# Design review: a nanobody against competence protein ComA

The target was the bacterial competence protein ComA.

Target sequence: MTTERMPVGQFPGFLGIESVAIDDDKVVAELPIRGEHFAPNGFVHAAVLVGLADTLCGYGCLASLPEGATGFTTVELKTNFLGAAREGTLTATAVPVHRGRSTQLWDATVTAADGRTVAVFRCTQLVLWPRG

Starting nanobody, numbered sequentially rather than by an antibody scheme: QVQLVESGGGMVQPGGSLRLSCAASGFEIVFFWMSWVRRAPGKGPEWVSTIEPLLGRKSYAESVEGRFTISRDNAKNTLYLQMNSLKPEDTALYYCAKQAQYDPDDGYDYWGQGTQVTVSS

A model of the two together, with the target as the first chain:
Amino acid sequence: MTTERMPVGQFPGFLGIESVAIDDDKVVAELPIRGEHFAPNGFVHAAVLVGLADTLCGYGCLASLPEGATGFTTVELKTNFLGAAREGTLTATAVPVHRGRSTQLWDATVTAADGRTVAVFRCTQLVLWPRG
Amino acid sequence: QVQLVESGGGMVQPGGSLRLSCAASGFEIVFFWMSWVRRAPGKGPEWVSTIEPLLGRKSYAESVEGRFTISRDNAKNTLYLQMNSLKPEDTALYYCAKQAQYDPDDGYDYWGQGTQVTVSS
């Protein structure tokens, strides 16, 4: 598993995603909770959890693209929120479910500092190929 | 704005070594296929080496395998080519190139000005 620190700029960097570790079959990262992450109800905003999970699945897909593919785009994602998070560091793990020529399917879980799973996530990515 | 700036070229004798650098800005190199391509005098472009996004799997043209090593430093957003056991046939203008993702006809959508490598006695 690659443990070298990666620049995660743009939206993942805005969220504060860090400690990204990637191999062929798994992507793991952390997100330290900060004030900007909060929804008005005093818990981490659901979209922050989605952003973390989606980022890792995107990295997994990119690292797993078949030879000749030029990229991917996400066509569907779904999240079930199983708990609330308030403090500490979130951990997320993404794993592949299906890696085909046309599509990939990735699952991710988001875990709070106390070990509770706070979100489960699945996305479908369309693999992009050269035209013609 | 995407920019690629190569450096580190020069004159060396056969058997010598050079390390080329390519400073990238406007995008994060870790997320793209990045390549070195060279153009010898009077010849068309020749692919030299590529490093894949994220996990960094590397590939090389047969003519340079075992002598050249592609690498990157993601924190500095910089691509490298370590060239060892240089031969006169390696004399060329060396370019760093970013491969196109969404336009299959372009191959590379950005490259720099090149850095000259000259191998001669």
């Amino acid at each position: 598993m690659t443990t070298e620190r990666m620049p995660v700029g743009q939206f993942p960097g805005f969220l504060g995603i860090e400690s990204v570790a990637i191999d062929d079959d798994k992507v793991v990262a952390e997100l330290p909770i900060r004030g900007e992450h909060f929804a008005p109800n005093g818990f981490v905003h659901a979209a922050v959890l989605v952003g973390l999970a989606d980022t890792l699945c995107g990295y997994g897909c990119l690292a797993s693209l078949p030879e000749g593919a030029t990229g991917f785009t996400t066509v569907e994602l779904k999240t079930n929120f199983l708990g609330a998070a308030r403090e500490g560091t979130l951990t997320a793990t993404a794993v592949p479910v299906h890696r085909g020529r046309s599509t990939q399917l990735w699952d991710a879980t988001v875990t709070a500092a106390d070990g509770r799973t706070v979100a489960v996530f699945r996305c479908t990515q369309l693999v992009l190929w050269p035209r013609g | 704005q995407v920019q690629l700036v190569e450096s580190g070229g020069g004159m060396v004798q056969p058997g010598g070594s050079l390390r080329l650098s390519c400073a990238a800005s406007g995008f994060e190199i870790v997320f793209f296929w990045m390549s070195w391509v060279r153009r010898a005098p009077g010849k068309g472009p020749e692919w030299v080496s590529t490093i894949e996004p994220l996990l960094g799997r590397k590939s090389y043209a047969e003519s340079v395998e075992g002598r050249f090593t592609i690498s990157r430093d993601n924190a500095k957003n910089t691509l490298y080519l370590q060239m060892n056991s240089l031969k006169p046939e390696d004399t060329a203008l060396y370019y760093c190139a970013k491969q196109a993702q969404y336009d299959p006809d372009d191959g590379y959508d950005y490259w720099g000005q090149g850095t000259q490598v000259t191998v001669s006695s």

Every structure and outcome here is a computed view of the interface, not a laboratory measurement.

## Trial 1: W33L/L54W/Y102M

If tested, W33L/L54W/Y102M should come out behind the template, meaning the best design so far, here the starting nanobody. Binder Trp33 had rested on target Leu65 and Thr70, and binder Tyr102 on target Leu128. Binder Leu54 had sat among target Met6, Ile22, Tyr59, Leu62 and Ala63. Tryptophan may have overfilled that hydrophobic pocket, but the variant could not be placed reliably, so its contacts were unknown.

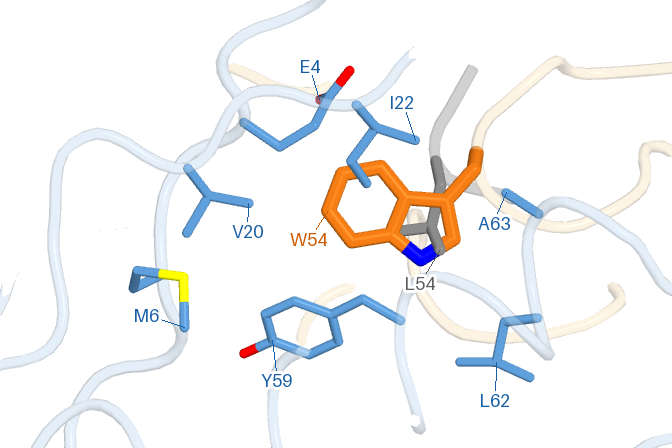
Binder edit L54W near target Met6, Ile22, Tyr59 and Leu62, with the old side chain gray, the new one orange and target residues blue. Here and below, any dashes link polar atoms that lie close in one sampled model; the description keeps to bonds found in a majority of the models.

## Trial 2: E28D/W33S/R57K

E28D/W33S/R57K was evaluated and predicted to bind more weakly than the template. Binder Glu28 had touched target Pro7, and binder Arg57 had formed a salt bridge with target Asp24. The variant's position was uncertain. Since E28D and R57K conserved charge, losing the broad Trp33 ring from CDR1 seemed the likeliest cause.

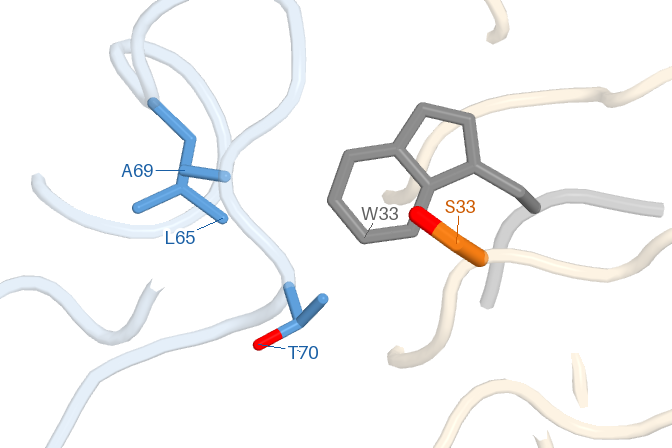
Binder edit W33S beside target Leu65, Ala69 and Thr70.

## Trial 3: F31G

F31G was likely a setback. Phe31, in the binder's CDR1, had lain against target Met6, Tyr59 and Leu62, and without it no dependable complex emerged. This lone edit tied the loss to position 31. Glycine probably left a hydrophobic patch uncovered and may also have loosened the loop.

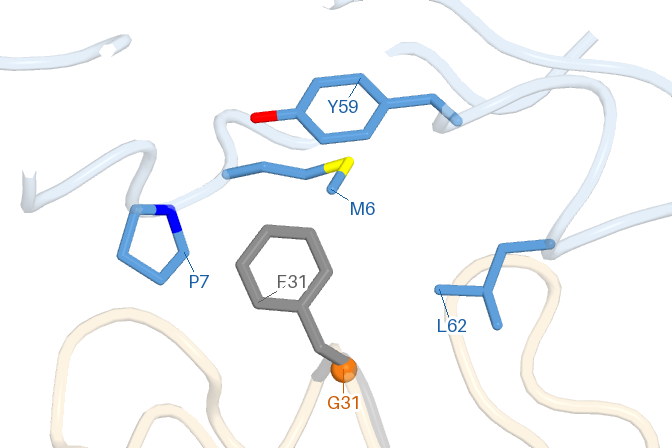
Binder edit F31G, overlaid on the earlier design's pose, with target Met6, Pro7, Tyr59 and Leu62.

## Trial 4: V30G/L54I/L55F

In a test, V30G/L54I/L55F should trail the template. Binder Val30 had contacted target Met6 and Pro7, while binder Leu55 had met target Thr2, Ile22, Asp23, Asp24 and Ala63. The new contacts were unresolved. Both CDR2 replacements stayed hydrophobic, so shape may have mattered there, although the glycine alone could explain the result.

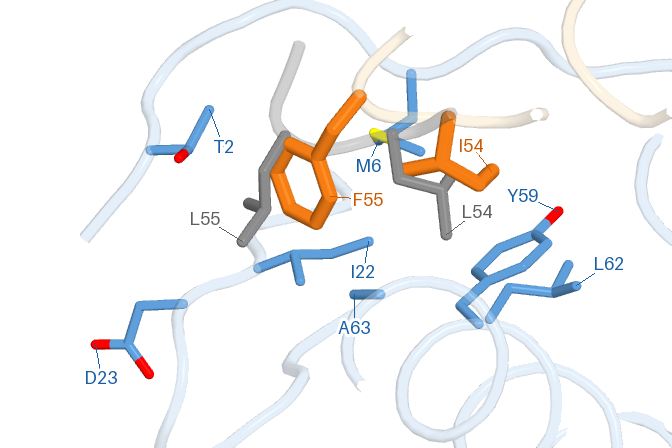
Binder edits L54I/L55F among target Ile22, Asp23, Tyr59 and Ala63.

## Trial 5: L54W/L55R/Y102I

On evaluation, L54W/L55R/Y102I gave weaker predicted binding than the template and no trustworthy placement. The binder's paired leucines had shared target Ile22 and Ala63, a nonpolar surface that might not accommodate a bulky ring beside a charge. Removing the binder's aromatic contact with target Leu128 may also have contributed.

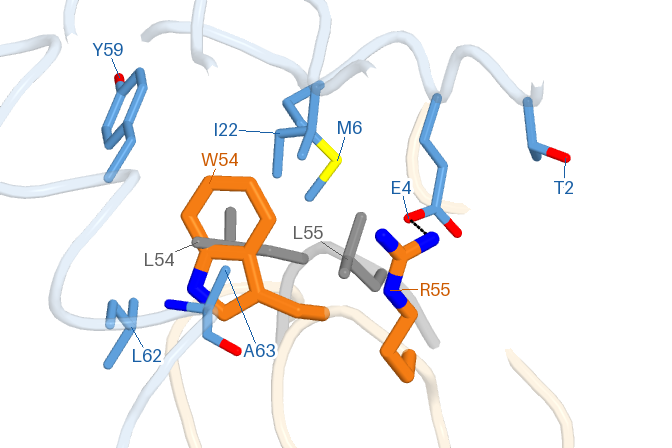
Binder edits L54W/L55R near target Met6, Ile22, Tyr59 and Ala63.

## Trial 6: W33G/R57K/D106K

W33G/R57K/D106K was probably a step backward, and its binding mode was unclear. Glycine removed the binder ring that had covered target Leu65 and Thr70, a plausible cause. Binder Asp106 had made no lasting contact, but neither its charge reversal nor R57K could be ruled out.

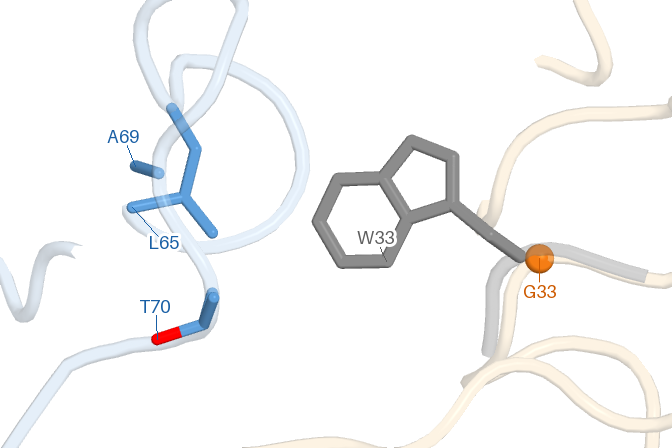
Binder edit W33G with target Leu65, Ala69 and Thr70.

## Trial 7: E28F/Y102K/P104Q

If tested, E28F/Y102K/P104Q should come out ahead of the starting nanobody, and it became the template. Binder Phe28 kept the contact with target Pro7, and binder Lys102 kept that with target Leu128. Binder Gln104 gave up proline's contacts with target Pro130 and Arg131, while neighboring binder Asp105 now formed a salt bridge with that arginine. Aromatic rings stack well on proline, so either Phe28 or the new bridge could have supplied the gain.

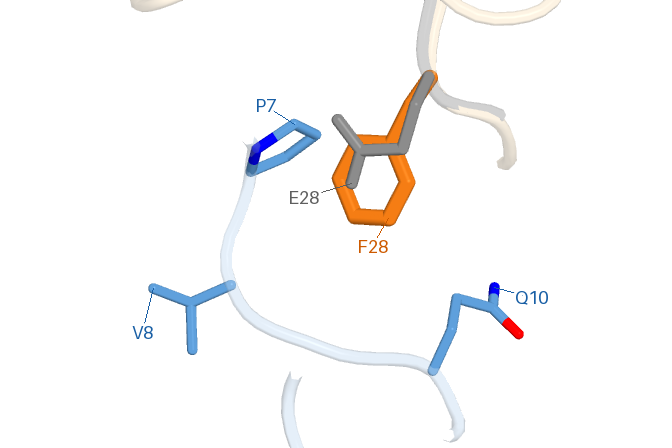
Binder edit E28F beside target Pro7, Val8 and Gln10.

## Trial 8: L54R/R57T/D105S

L54R/R57T/D105S was evaluated and predicted to bind far more weakly than the template, with no settled orientation. The edits removed the charges that had linked binder Arg57 to target Asp24 and binder Asp105 to target Arg131. They also put arginine at the binder's pocket-filling position 54, where burying a charge was probably costly.

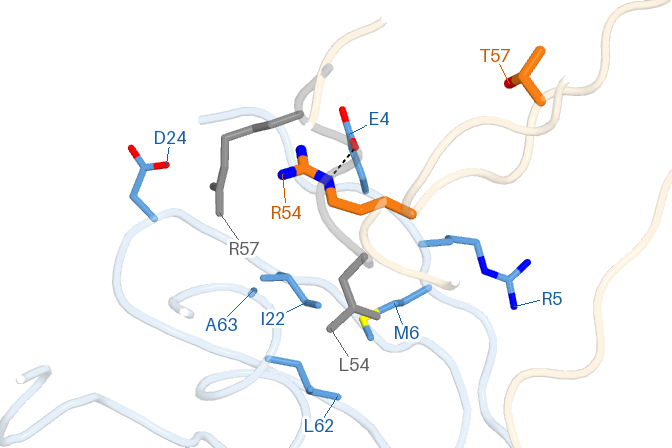
Binder edits L54R/R57T near target Met6, Ile22, Asp24 and Leu62.

## Trial 9: L54W/R57F/K102S

L54W/R57F/K102S was likely a large setback. Binder Arg57 had paired with target Asp24 and hydrogen-bonded to the backbone of target Ala63, and a phenylalanine side chain could do neither. Binder Trp54 may again have crowded the pocket, and Ser102 may have fallen short of target Leu128. The modelled complex was too uncertain to check these ideas.

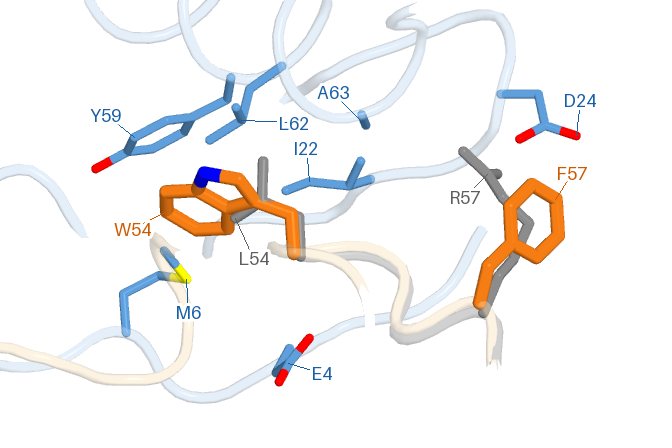
Binder edits L54W/R57F, overlaid on the earlier design's pose, with target Ile22, Asp24, Tyr59 and Ala63.

## Trial 10: F31M/R57W/K102M

In a test, F31M/R57W/K102M should fall far behind the template. No reliable arrangement was found. Flexible methionine may have covered target Met6 and Tyr59 less well than binder Phe31 had, and tryptophan could not preserve the salt bridge to target Asp24. The share due to K102M was unknown.

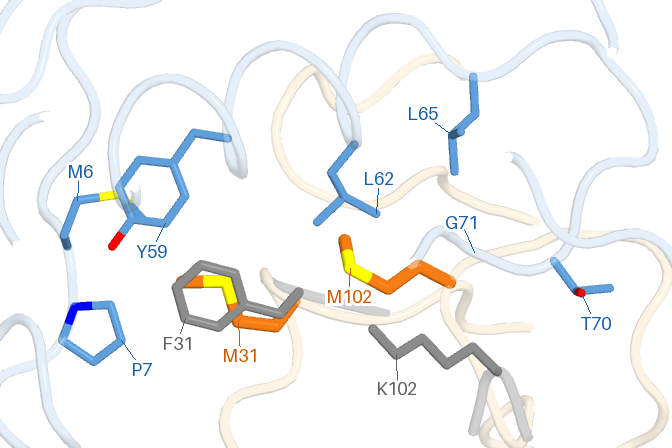
Binder edits F31M/K102M, overlaid on the earlier design's pose, with target Met6, Tyr59, Leu62 and Thr70.

## Trial 11: F28E/W33A/K102Y

On evaluation, F28E/W33A/K102Y gave much weaker predicted binding than the template and an ill-defined interface. Two edits restored starting residues, possibly undoing the earlier gain. W33A removed the binder ring that had spanned target Leu62, Leu65 and Thr70. Leucine, serine and glycine at this position had also accompanied losses, suggesting that the surface needed a large side chain.

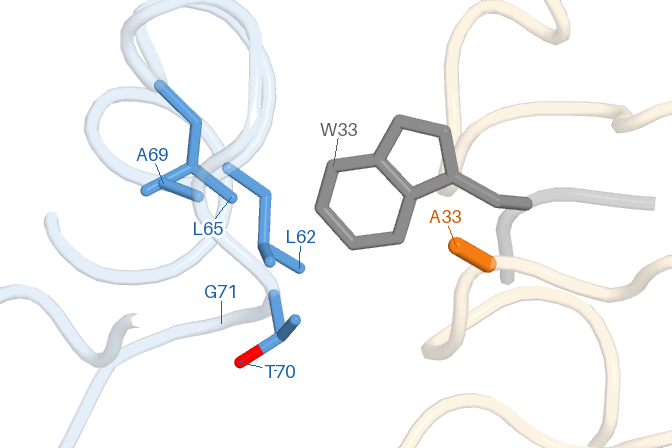
Binder edit W33A near target Leu62, Leu65 and Thr70.

## Trial 12: V30I/R57K/K102Y

V30I/R57K/K102Y was likely an improvement, and all three edits entered the template. Binder Ile30 reached target Glu4 and Met6, whereas valine had touched target Pro7. Binder Tyr102 contacted target Phe72 as well as Leu128. Binder Lys57 held neither of arginine's polar links, so added nonpolar contact at positions 30 and 102 may have outweighed that loss.

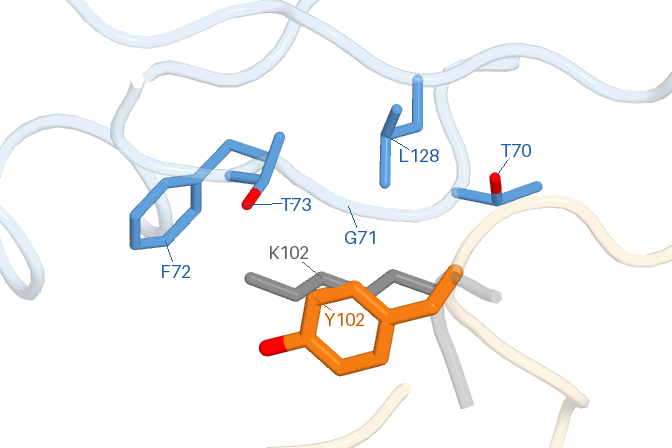
Binder edit K102Y beside target Thr70, Phe72 and Leu128.

## Trial 13: I30V/P53L/D106E

If tested, I30V/P53L/D106E should finish far behind the template. Binder Pro53 had leaned on target Leu62, and binder Asp106 on target Pro130. Replacing the rigid proline may have reshaped CDR2 just before its paired leucines, while valine shortened the binder's reach toward target Glu4 and Met6. With the variant's placement in doubt, both explanations remained inferences.

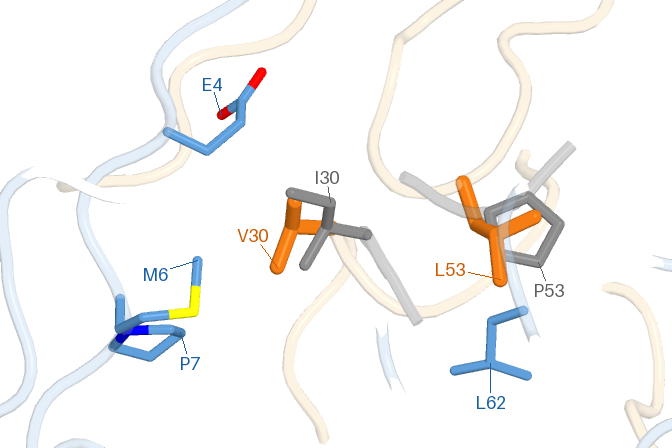
Binder edits I30V/P53L with target Glu4, Met6, Pro7 and Leu62.

## Trial 14: L55V/Y102F/D103Y

L55V/Y102F/D103Y was evaluated and predicted to bind far more weakly than the template, without a credible docking position. Valine shortened the binder side chain lying along target Ile22, Asp23, Asp24 and Ala63. In CDR3, Y102F removed a hydroxyl, and D103Y put a bulky ring where an acid had only grazed target Thr70 and Arg131. The contacts did not single out a cause.

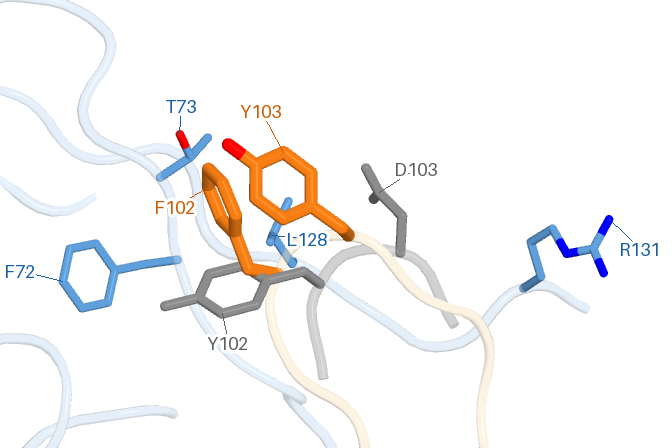
Binder edits Y102F/D103Y near target Phe72, Leu128 and Arg131.

## Trial 15: E52R

E52R was probably a step forward, and it joined the template. Glu52, in the binder's CDR2, had lacked a stable partner, whereas arginine hydrogen-bonded to the backbone of target Leu65. The gain belonged to this edit alone, plausibly because arginine is long and can donate to a backbone carbonyl, which glutamate cannot. Its charge may also have suited nearby target Glu67.

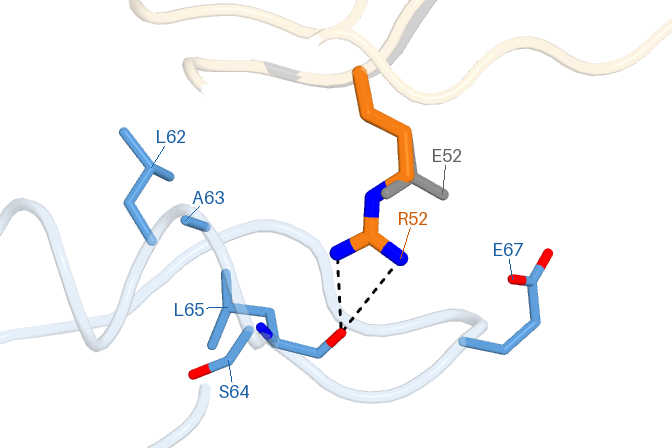
Binder edit E52R beside target Ser64, Leu65 and Glu67.

## Trial 16: K57Y/K58T/A100S

In a test, K57Y/K58T/A100S should come out ahead of the template, and the edits were kept. Binder Lys57 had by then formed a salt bridge with target Asp24, and tyrosine instead both hydrogen-bonded to that residue and lay against it. Binder position 58 still made no consistent contact, and position 100 still only brushed target Thr70. A backbone-to-backbone hydrogen bond also appeared between binder Tyr102 and target Thr70. Either new interaction may have helped, but no edit was isolated.

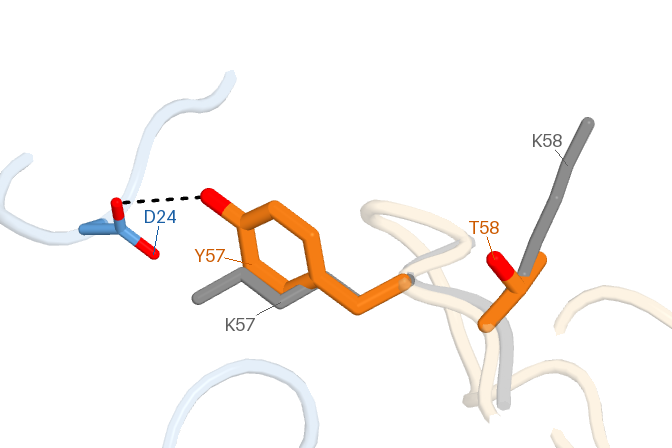
Binder edits K57Y/K58T with target Asp24.

## The final design

The best design came from trial 16 and carried E28F/V30I/E52R/R57Y/K58T/A100S/P104Q, with position 102 back at its original tyrosine. It was predicted to be far better than the start, and its interface was modelled with confidence.

Final sequence: QVQLVESGGGMVQPGGSLRLSCAASGFFIIFFWMSWVRRAPGKGPEWVSTIRPLLGYTSYAESVEGRFTISRDNAKNTLYLQMNSLKPEDTALYYCAKQSQYDQDDGYDYWGQGTQVTVSS

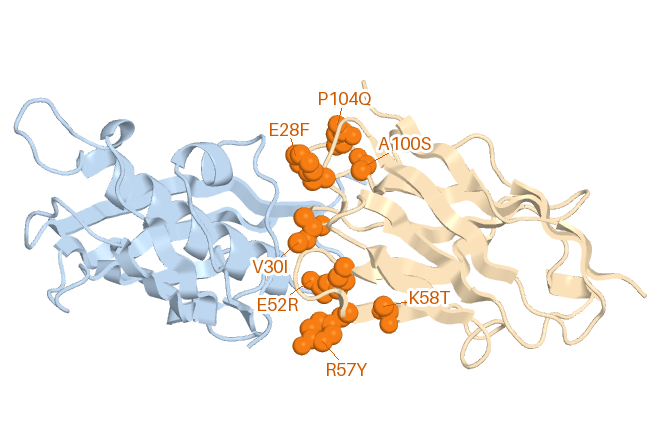
The whole final complex, with the target pale blue, the binder pale orange and side chains that differ from the start as orange spheres.

## What ComA wants from a binder

The predictions favored a hydrophobic core, with binder Phe31, Trp33, Pro53, Leu54 and Leu55 covering target Met6, Ile22, Tyr59, Leu62, Ala63 and Leu65. Every trial that altered this core lost ground, although only Phe31 was changed alone. Beside it, the better designs carried larger nonpolar residues, binder Phe28 and Ile30, against the target's N-terminal loop around Pro7.

At the rim, the predictions favored long hydrogen-bond donors: binder Arg52 for the target Leu65 backbone, the only gain traced to a single edit, and binder Tyr57 for target Asp24. In CDR3, they supported Tyr102 against target Leu128 with its backbone bonded to target Thr70, and aspartates at 103, 105 and 106 near target Pro130 and Arg131. Position 102 also accepted lysine in an improved design, and binder Pro104 was dispensable.

The predictions argued against shrinking the binder's aromatic residues at 31 and 33, replacing Pro53, or changing the size, branching or charge of the leucines at 54 and 55. They favored keeping that core intact and adding contacts around its edge.